# A nanobody against an FHA domain-containing protein

The target is an FHA domain-containing protein from Acidimicrobiales.

Target sequence: MPATYSVVVDRSVDLDEVELDDLGVEQRLSSSHALVRTELTQSELYHDIKWRLPDGTSLFVGRLADTPKMKGQRPGSVAWSRRHVTAQDQE

Starting nanobody binder, numbered sequentially rather than by an antibody scheme: QVQLVESGGGLVQPGGSLRLSCAASGSDFSIFAAGWYRQAPGEQRESVASMTATGKALYADSVKGRFTISRDNAKNTVALQMNSLKPEDTAVYYCHANVIIGGRFQEYWGQGTQVTVSS

A model of the two together, with the target as the first chain:
């Protein structure tokens, strides 16, 4: 079952330089933060993204349980999250 | 345990080509992601090329268009085709892999193979 994950990297790393679209659908919230909806497990997503990043880059990957609340993110982020984040009680 | 063994290094003239190969061996493992790093004397180890779990190839800017990474999952090998070699490509090249073994991700490094590009 696909799930949506929050992906956060070190602010010194420009995540816009990292392609993510082969992992599923994605939305950039900022230059260091993206949401990714993927068929990969959390561990697989974490290790795949880690492999794409410079050595030593801080990386956070967490599964979203519900539509997040947000303010000041890039245009379209709220609409994207409403389309791609679902309650995860049964997964 | 998994072992990574590189081969294909050597001495080559500028403009020449080499093909490095990395054979992974062990029991009950699968390669999740793999890549090549290199280190010249007195320098930090740097990523050269990698292939993600989804099969996406990534390259350092200094080698784009000259190097091609590939993998053969049936043979558990990862290869690096190096064309148009330059003296600055001289380094020890290391195979690096993230594998799934026993349900866990573990990273392994090979012992390295020397590549020397010299006129």
């Amino acid at each position: 079952m696909p799930a949506t994950y929050s992906v956060v990297v070190d602010r010194s790393v420009d995540l816009d330089e990292v392609e993510l679209d082969d992992l599923g659908v994605e939305q950039r919230l900022s230059s260091s933060h993206a949401l990714v909806r993927t068929e990969l497990t959390q561990s697989e997503l974490y290790h795949d993204i880690k492999w794409r990043l410079p050595d030593g880059t801080s990386l956070f990957v967490g599964r979203l349980a519900d539509t997040p609340k947000m303010k000041g993110q890039r245009p379209g982020s709220v609409a994207w999250s409403r389309r791609h984040v679902t309650a995860q009680d049964q997964e | 345990q998994v072992q990574l063994v590189e081969s294909g290094g050597g001495l080559v003239q500028p403009g020449g080509s080499l093909r490095l190969s990395c054979a992974a061996s062990g029991s009950d493992f699968s390669i999740f992601a793999a890549g090549w790093y290199r280190q010249a004397p007195g320098e930090q180890r740097e990523s050269v090329a990698s292939m993600t779990a989804t099969g996406k190839a990534l390259y350092a800017d200094s080698v784009k268009g000259r190097f091609t990474i590939s993998r053969d999952n049936a043979k558990n090998t990862v290869a690096l085709q190096m064309n148009s070699l330059k003296p600055e490509d001289t380094a020890v090249y290391y195979c690096h892999a993230n594998v799934i073994i026993g349900g866990r991700f573990q990273e392994y490094w090979g012992q390295g193979t020397q590549v020397t590009v010299s006129s």

All structures here are computed, and every shift in binding is a prediction rather than a measurement.

## The binder's three CDR loops

Trial 1 changes Leu58 to Glu in CDR2 and Asn98 to Leu in CDR3, and scores below the starting design. Leu58 rests against the target's Arg52, whereas Glu58 finds no lasting partner despite its complementary charge. Leu98 lies against the target's His47 and Trp51 but cannot replace the hydrogen bond from Asn98 to His47. Hydrogen bonds from the binder's Ala34 backbone and Tyr37 also disappear. Either change could be responsible.

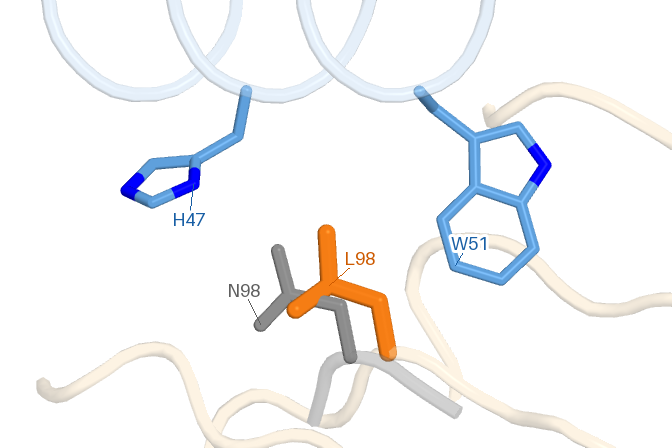
Asn98 to Leu beside the target's His47 and Trp51, with the old side chain gray, the new one orange and target residues blue. Here and below, any dashes link polar atoms that lie close in one sampled model; a bond that most other predictions lack is treated as absent in the text.

Trial 2 combines Phe32 to His in CDR1 with Ser50 to Leu in CDR2, and falls far below the starting design. Originally, Phe32 covers the target's helical Glu44, His47 and Asp48, and Ser50 touches its Trp51. The variant has no reliable predicted placement, so a more polar ring and a bulkier side chain both remain possible causes.

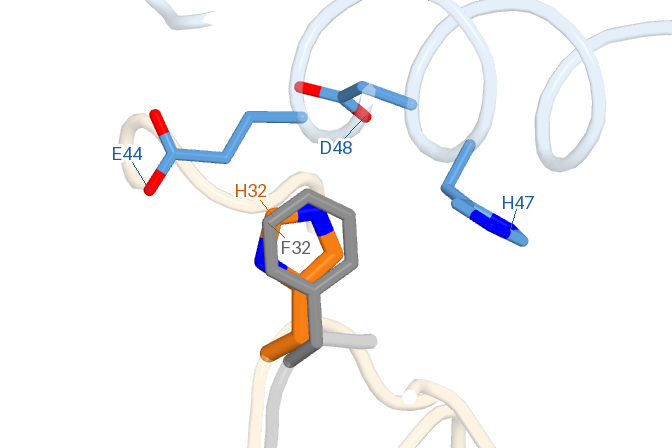
Phe32 to His, with the target's Glu44, His47 and Asp48.

Trial 3, Ala53 to Gly in CDR2 with Phe105 to Trp in CDR3, scores above the starting design. Gly53 keeps the backbone hydrogen bond to the target's Asp48, and Trp105 covers the same Ser43, Glu44 and His47 as Phe did. The binder's Thr52 gains a hydrogen bond to Asp48 and its Thr54 settles against the target's Leu23 and Leu40, although Ala34 loses its backbone bond to Trp51. Removing a methyl group may let CDR2 fit more closely, but the effects cannot be separated here. Both changes enter the running best.

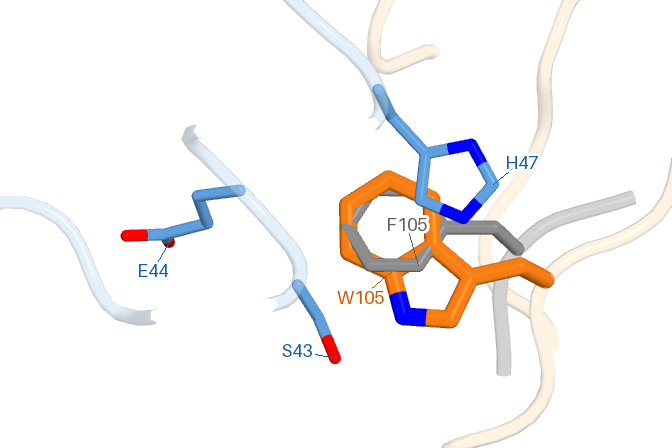
Phe105 to Trp, with the target's Ser43, Glu44 and His47.

## CDR2 beside the target's Asp48 and Arg52

In trial 4, Leu58 to Phe scores below the running best. Both side chains lie against the target's Arg52, but with Phe the binder's Lys56 loses its packing on that arginine, and Thr54 leaves the target's Leu23. The larger, stiffer ring may unsettle its neighbors.

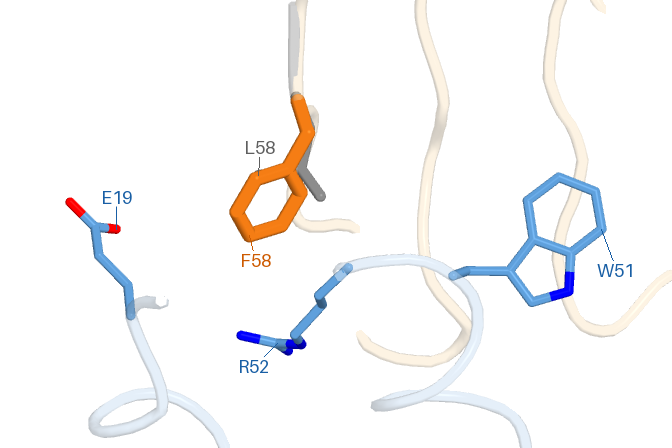
Leu58 to Phe, with the target's Glu19, Trp51 and Arg52.

Trial 5 changes Thr52 to Asn and Asn98 to Ser, and the pair lands far below the running best. Both original residues make hydrogen bonds, Thr52 to the target's Asp48 and Asn98 to its His47. The replacements are polar too, but the prediction yields no dependable arrangement of the complex, and this trial cannot apportion the loss.

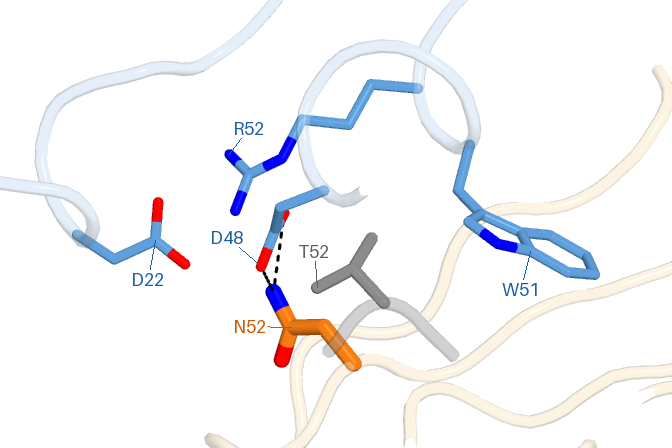
Thr52 to Asn, with the target's Asp22, Asp48, Trp51 and Arg52.

Trial 6 tests Thr52 to Asn alone and scores far below the running best. The binder's placement is again uncertain. This change suffices for a large drop, leaving the effect of Ser98 unknown. Threonine's compact shape and the position of its hydroxyl probably suit the target's Asp48 in a way that the longer amide cannot copy.

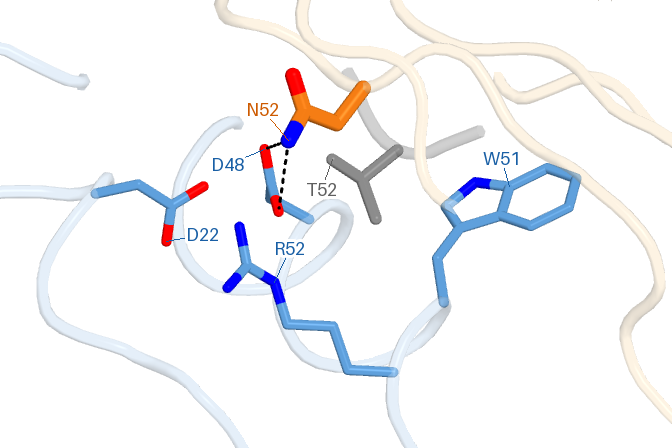
Thr52 to Asn on its own, with the target's Asp22, Asp48, Trp51 and Arg52.

## CDR3 and CDR1 along the target's helix

Trial 7, Asn98 to Glu, scores above the running best. Glu98 retains the hydrogen bond to the target's His47 and the packing on Trp51, while adding a hydrogen bond to Trp51, packing on His47 and a salt bridge with Lys50. Its longer reach and negative charge plausibly let it serve all three neighbors. In CDR2, Thr52 also comes to rest on the target's Trp51, and Thr54 on its Asp48. Glu98 joins the running best.

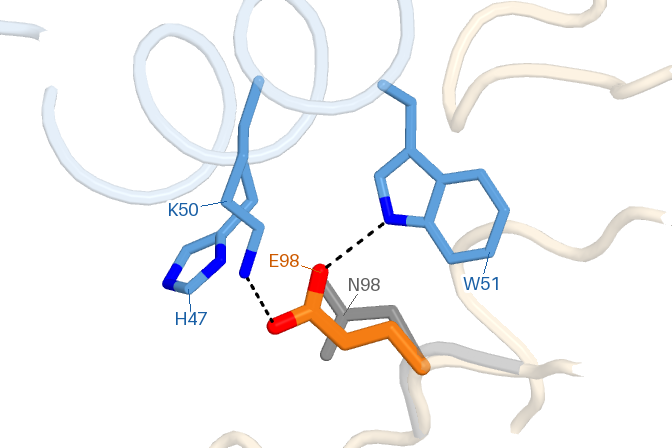
Asn98 to Glu, with the target's His47, Lys50 and Trp51.

With Glu107 to Asp in CDR3, trial 8 scores level with the running best, which stays as it is. Glu107 forms a salt bridge with the target's Lys50, which the shorter Asp only grazes. That bridge appears dispensable, perhaps because Glu98 already pairs with the same lysine.

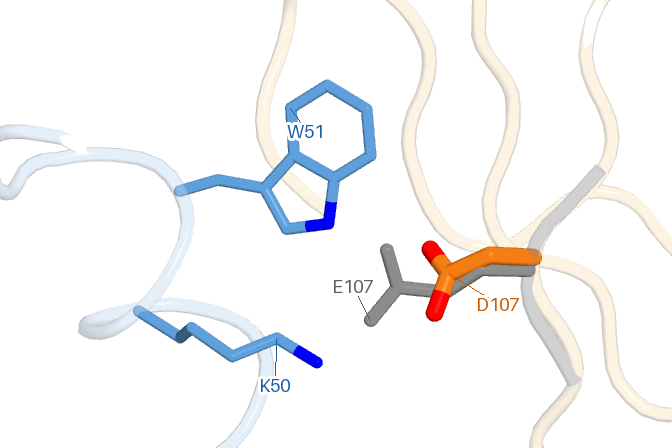
Glu107 to Asp, with the target's Lys50 and Trp51.

Trial 9 changes Phe32 to Leu and comes in below the running best. Where the ring covers the target's Glu44, His47 and Asp48, Leu holds no persistent contact. The binder's Trp105 stops packing on Ser43 and Glu44, though it gains a hydrogen bond to Ser43. Its Thr54 loses a hydrogen bond to the target's Arg52, while Thr52 gains packing on Asp48. A broad, flat, nonpolar ring seems to fit this helix surface better than a branched chain.

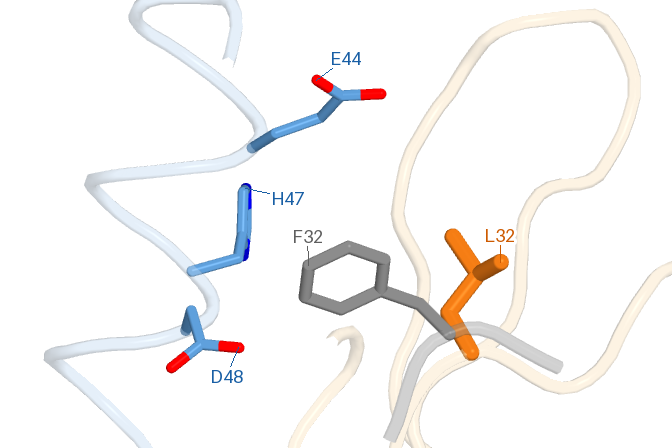
Phe32 to Leu, with the target's Glu44, His47 and Asp48.

Trial 10 pairs Trp105 to Phe with Glu107 to Asp and scores about the same as the running best. Phe105 keeps the target's Ser43 and His47 but loses Glu44, and Asp107 again scarcely reaches Lys50. The packing that Thr52 and Thr54 gained in trial 7 also goes. Since Phe serves about as well here, the gain in trial 3 may owe more to Gly53, though that change is never tested alone.

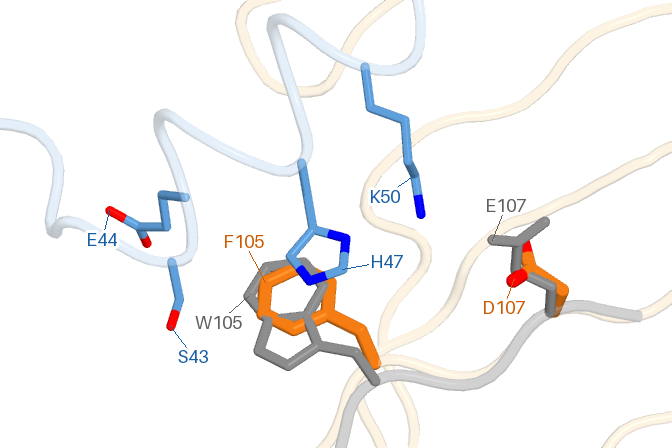
Trp105 to Phe and Glu107 to Asp, with the target's Ser43, Glu44, His47 and Lys50.

In trial 11, Trp105 to Phe and Glu107 to Lys together score on a par with the running best. Phe105 covers the same target residues as Trp, while Lys107 replaces the salt bridge with a like charge near the target's Lys50. The binder's Tyr37 loses its hydrogen bond to the target's Asp55, and the same Thr52 and Thr54 packing goes. Tolerance of a reversed charge suggests that position 107 contributes little.

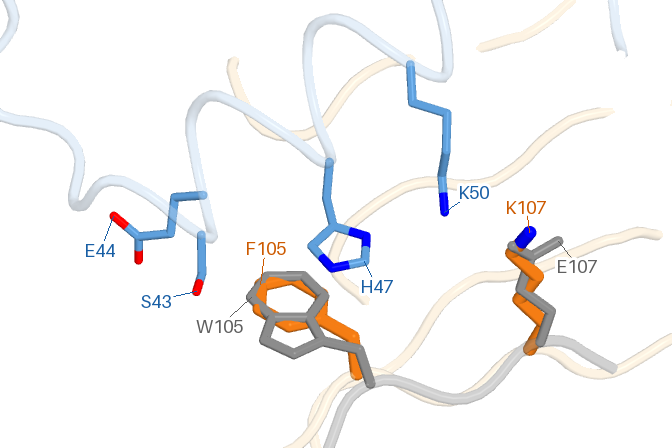
Trp105 to Phe and Glu107 to Lys, with the target's Ser43, Glu44, His47 and Lys50.

Trial 12 changes Ala34 to Val in CDR1 and Trp105 to Arg, scoring far below the running best. Ala34 only brushes the target's Trp51, while Trp105 lies across its Ser43, Glu44 and His47. No trustworthy complex emerges for the variant. Val might crowd its surroundings, or flexible, charged Arg might be a poor substitute for a ring; neither is tested separately.

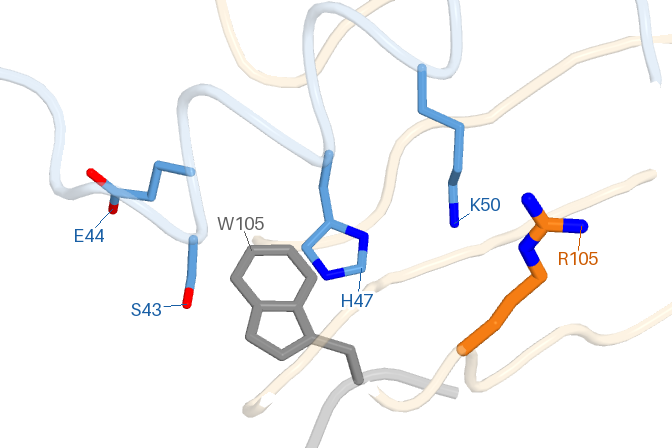
Trp105 to Arg, with the variant laid onto the earlier design's pose beside the target's Ser43, Glu44, His47 and Lys50.

Ala34 to Ser, in trial 13, leaves the score essentially unchanged from the running best. Like Ala, Ser makes only glancing contact with the target's Trp51. The added hydroxyl finds no target partner, and losing the Thr52 and Thr54 packing from trial 7 again has no evident cost.

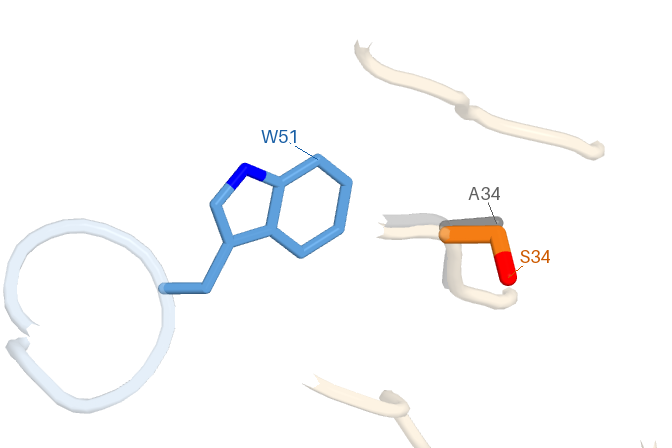
Ala34 to Ser, with the target's Trp51.

## The CDR2 flank and its neighbors across the interface

Trial 14 brings together Lys56 to Ser in CDR2 and Trp105 to Tyr, and scores level with the running best. Lys56 packs against the target's Glu19 and Arg52 and forms a salt bridge with Glu19, a loop residue. Ser56 instead hydrogen-bonds to the target's Asp22 and Arg52, which may compensate. Tyr105 keeps a ring on Ser43 and His47 but loses Glu44.

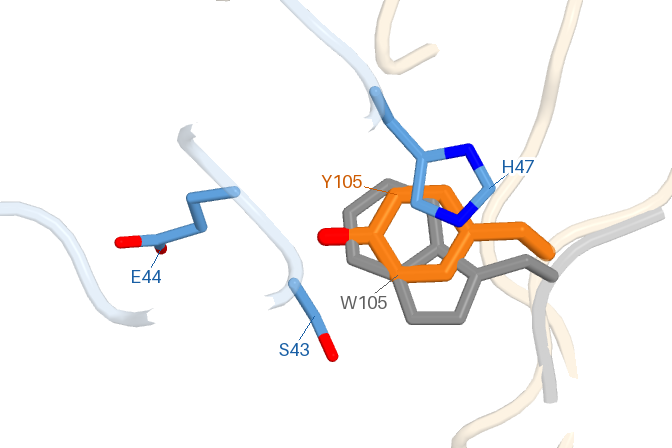
Trp105 to Tyr, with the target's Ser43, Glu44 and His47.

Trial 15 makes two CDR3 changes, Arg104 to Gln and Trp105 to Phe, and scores neither above nor below the running best. Neither Arg104 nor Gln104 engages the target consistently, and Phe105 preserves the contacts with its Ser43, Glu44 and His47. The Thr52 and Thr54 packing from trial 7 again proves expendable.

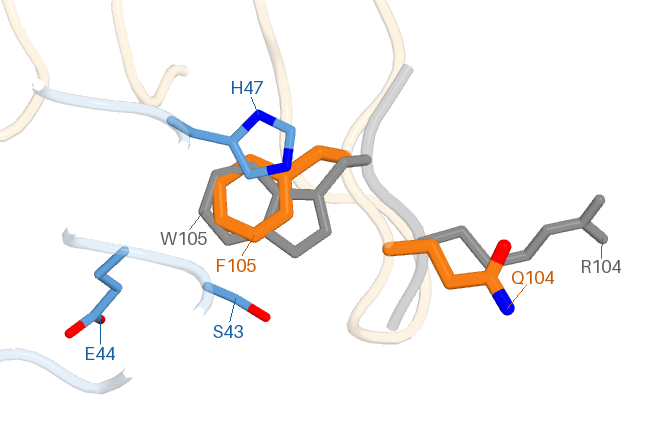
Trp105 to Phe and Arg104 to Gln, with the target's Ser43, Glu44 and His47.

Trial 16, Ala33 to Met in CDR1 with Lys56 to Asn, drops far below the running best. Met33 still touches the target's Trp51, as Ala does, while Asn56 trades Glu19 and Arg52 for packing on the target's Asp22. The binder's Thr52 loses both its hydrogen bond to Asp48 and its packing on Trp51, and Tyr37 loses its bond to Asp55. Because Ser is tolerated at 56, crowding by Met33 is a plausible cause, but it is not isolated.

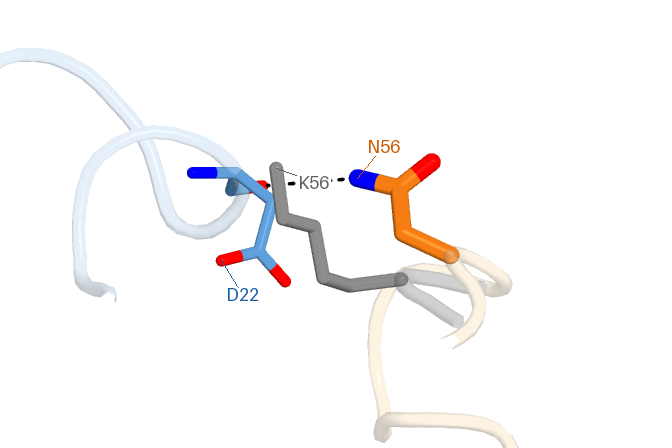
Lys56 to Asn beside the target's Asp22, with the old binder laid onto the new pose.

In trial 17, Lys56 to Leu and Glu107 to Asp score about even with the running best. Leu56 keeps the packing on the target's Glu19 and Arg52 without a salt bridge, and Asp107 hardly reaches Lys50. The Tyr37 hydrogen bond and the Thr52 and Thr54 packing from trial 7 also go. Neither original salt bridge appears essential.

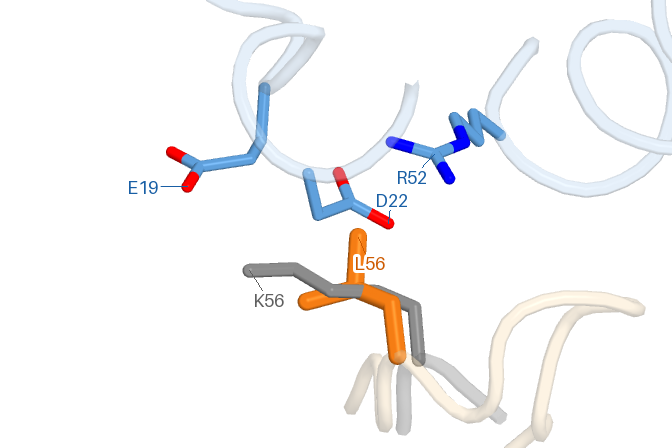
Lys56 to Leu, with the target's Glu19, Asp22 and Arg52.

Trial 18 changes Thr52 to Trp and scores far below the running best. Thr52 hydrogen-bonds to the target's Asp48 and nestles against its Trp51, whereas the variant cannot be placed with confidence. Together with the Asn result, this suggests a tight site that needs a small side chain with a well-placed hydroxyl.

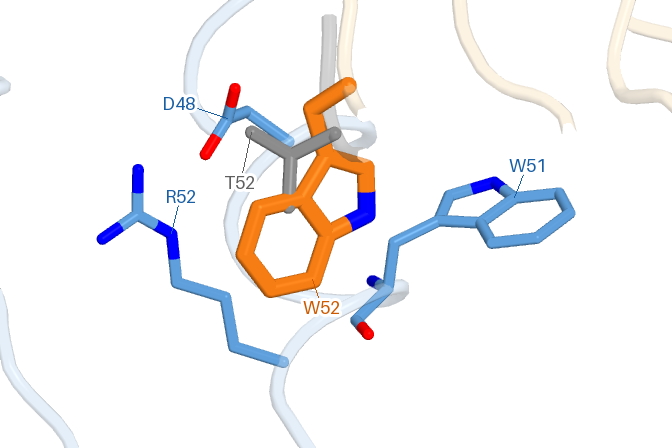
Thr52 to Trp, with the variant laid onto the earlier design's pose beside the target's Asp48, Trp51 and Arg52.

## The whole interface

The best design overall comes from trial 7 and carries Ala53 to Gly, Asn98 to Glu and Phe105 to Trp. It scores far above the starting design, and its interface is predicted with confidence.

Final sequence: QVQLVESGGGLVQPGGSLRLSCAASGSDFSIFAAGWYRQAPGEQRESVASMTGTGKALYADSVKGRFTISRDNAKNTVALQMNSLKPEDTAVYYCHAEVIIGGRWQEYWGQGTQVTVSS

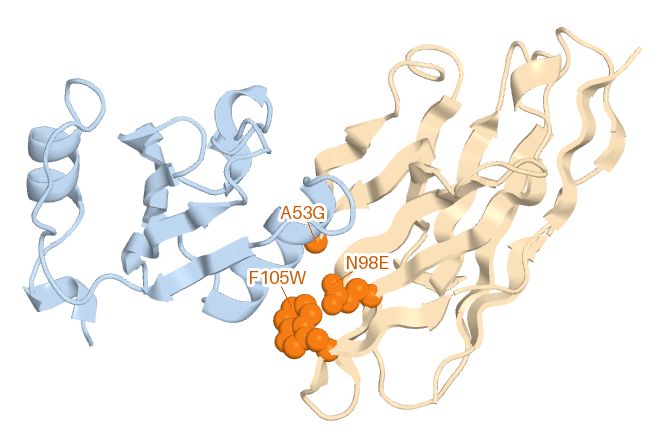
The final complex, with the target pale blue, the binder pale orange and the side chains that differ from the start as orange spheres.

The predictions favor a binder that grips the target's helical surface from Ser43 to Arg52. The target's Trp51 is surrounded by the binder's Ala33, Ser50, Thr52, His96 and Glu98. The clearest single gain is Glu at 98, an acid long enough to engage the target's His47, Lys50 and Trp51 together. In CDR2, the favored arrangement has Thr52, the Gly53 backbone and Thr54 hydrogen-bonding to the target's Asp48, with Leu58 against its Arg52. Aromatic rings cover the rest of the helix: Phe at binder position 32, and Trp, Phe or Tyr at 105.

Binder positions 56, 104 and 107 appear more forgiving, and 34 accepts Ala or Ser. The predictions argue against Asn or Trp at 52, Leu at 32 and Phe at 58. They also disfavor added bulk at 33, 34 and 50, His at 32, Asn at 56, Glu at 58, Leu at 98 and Arg at 105, but less certainly, because each appears only alongside another change.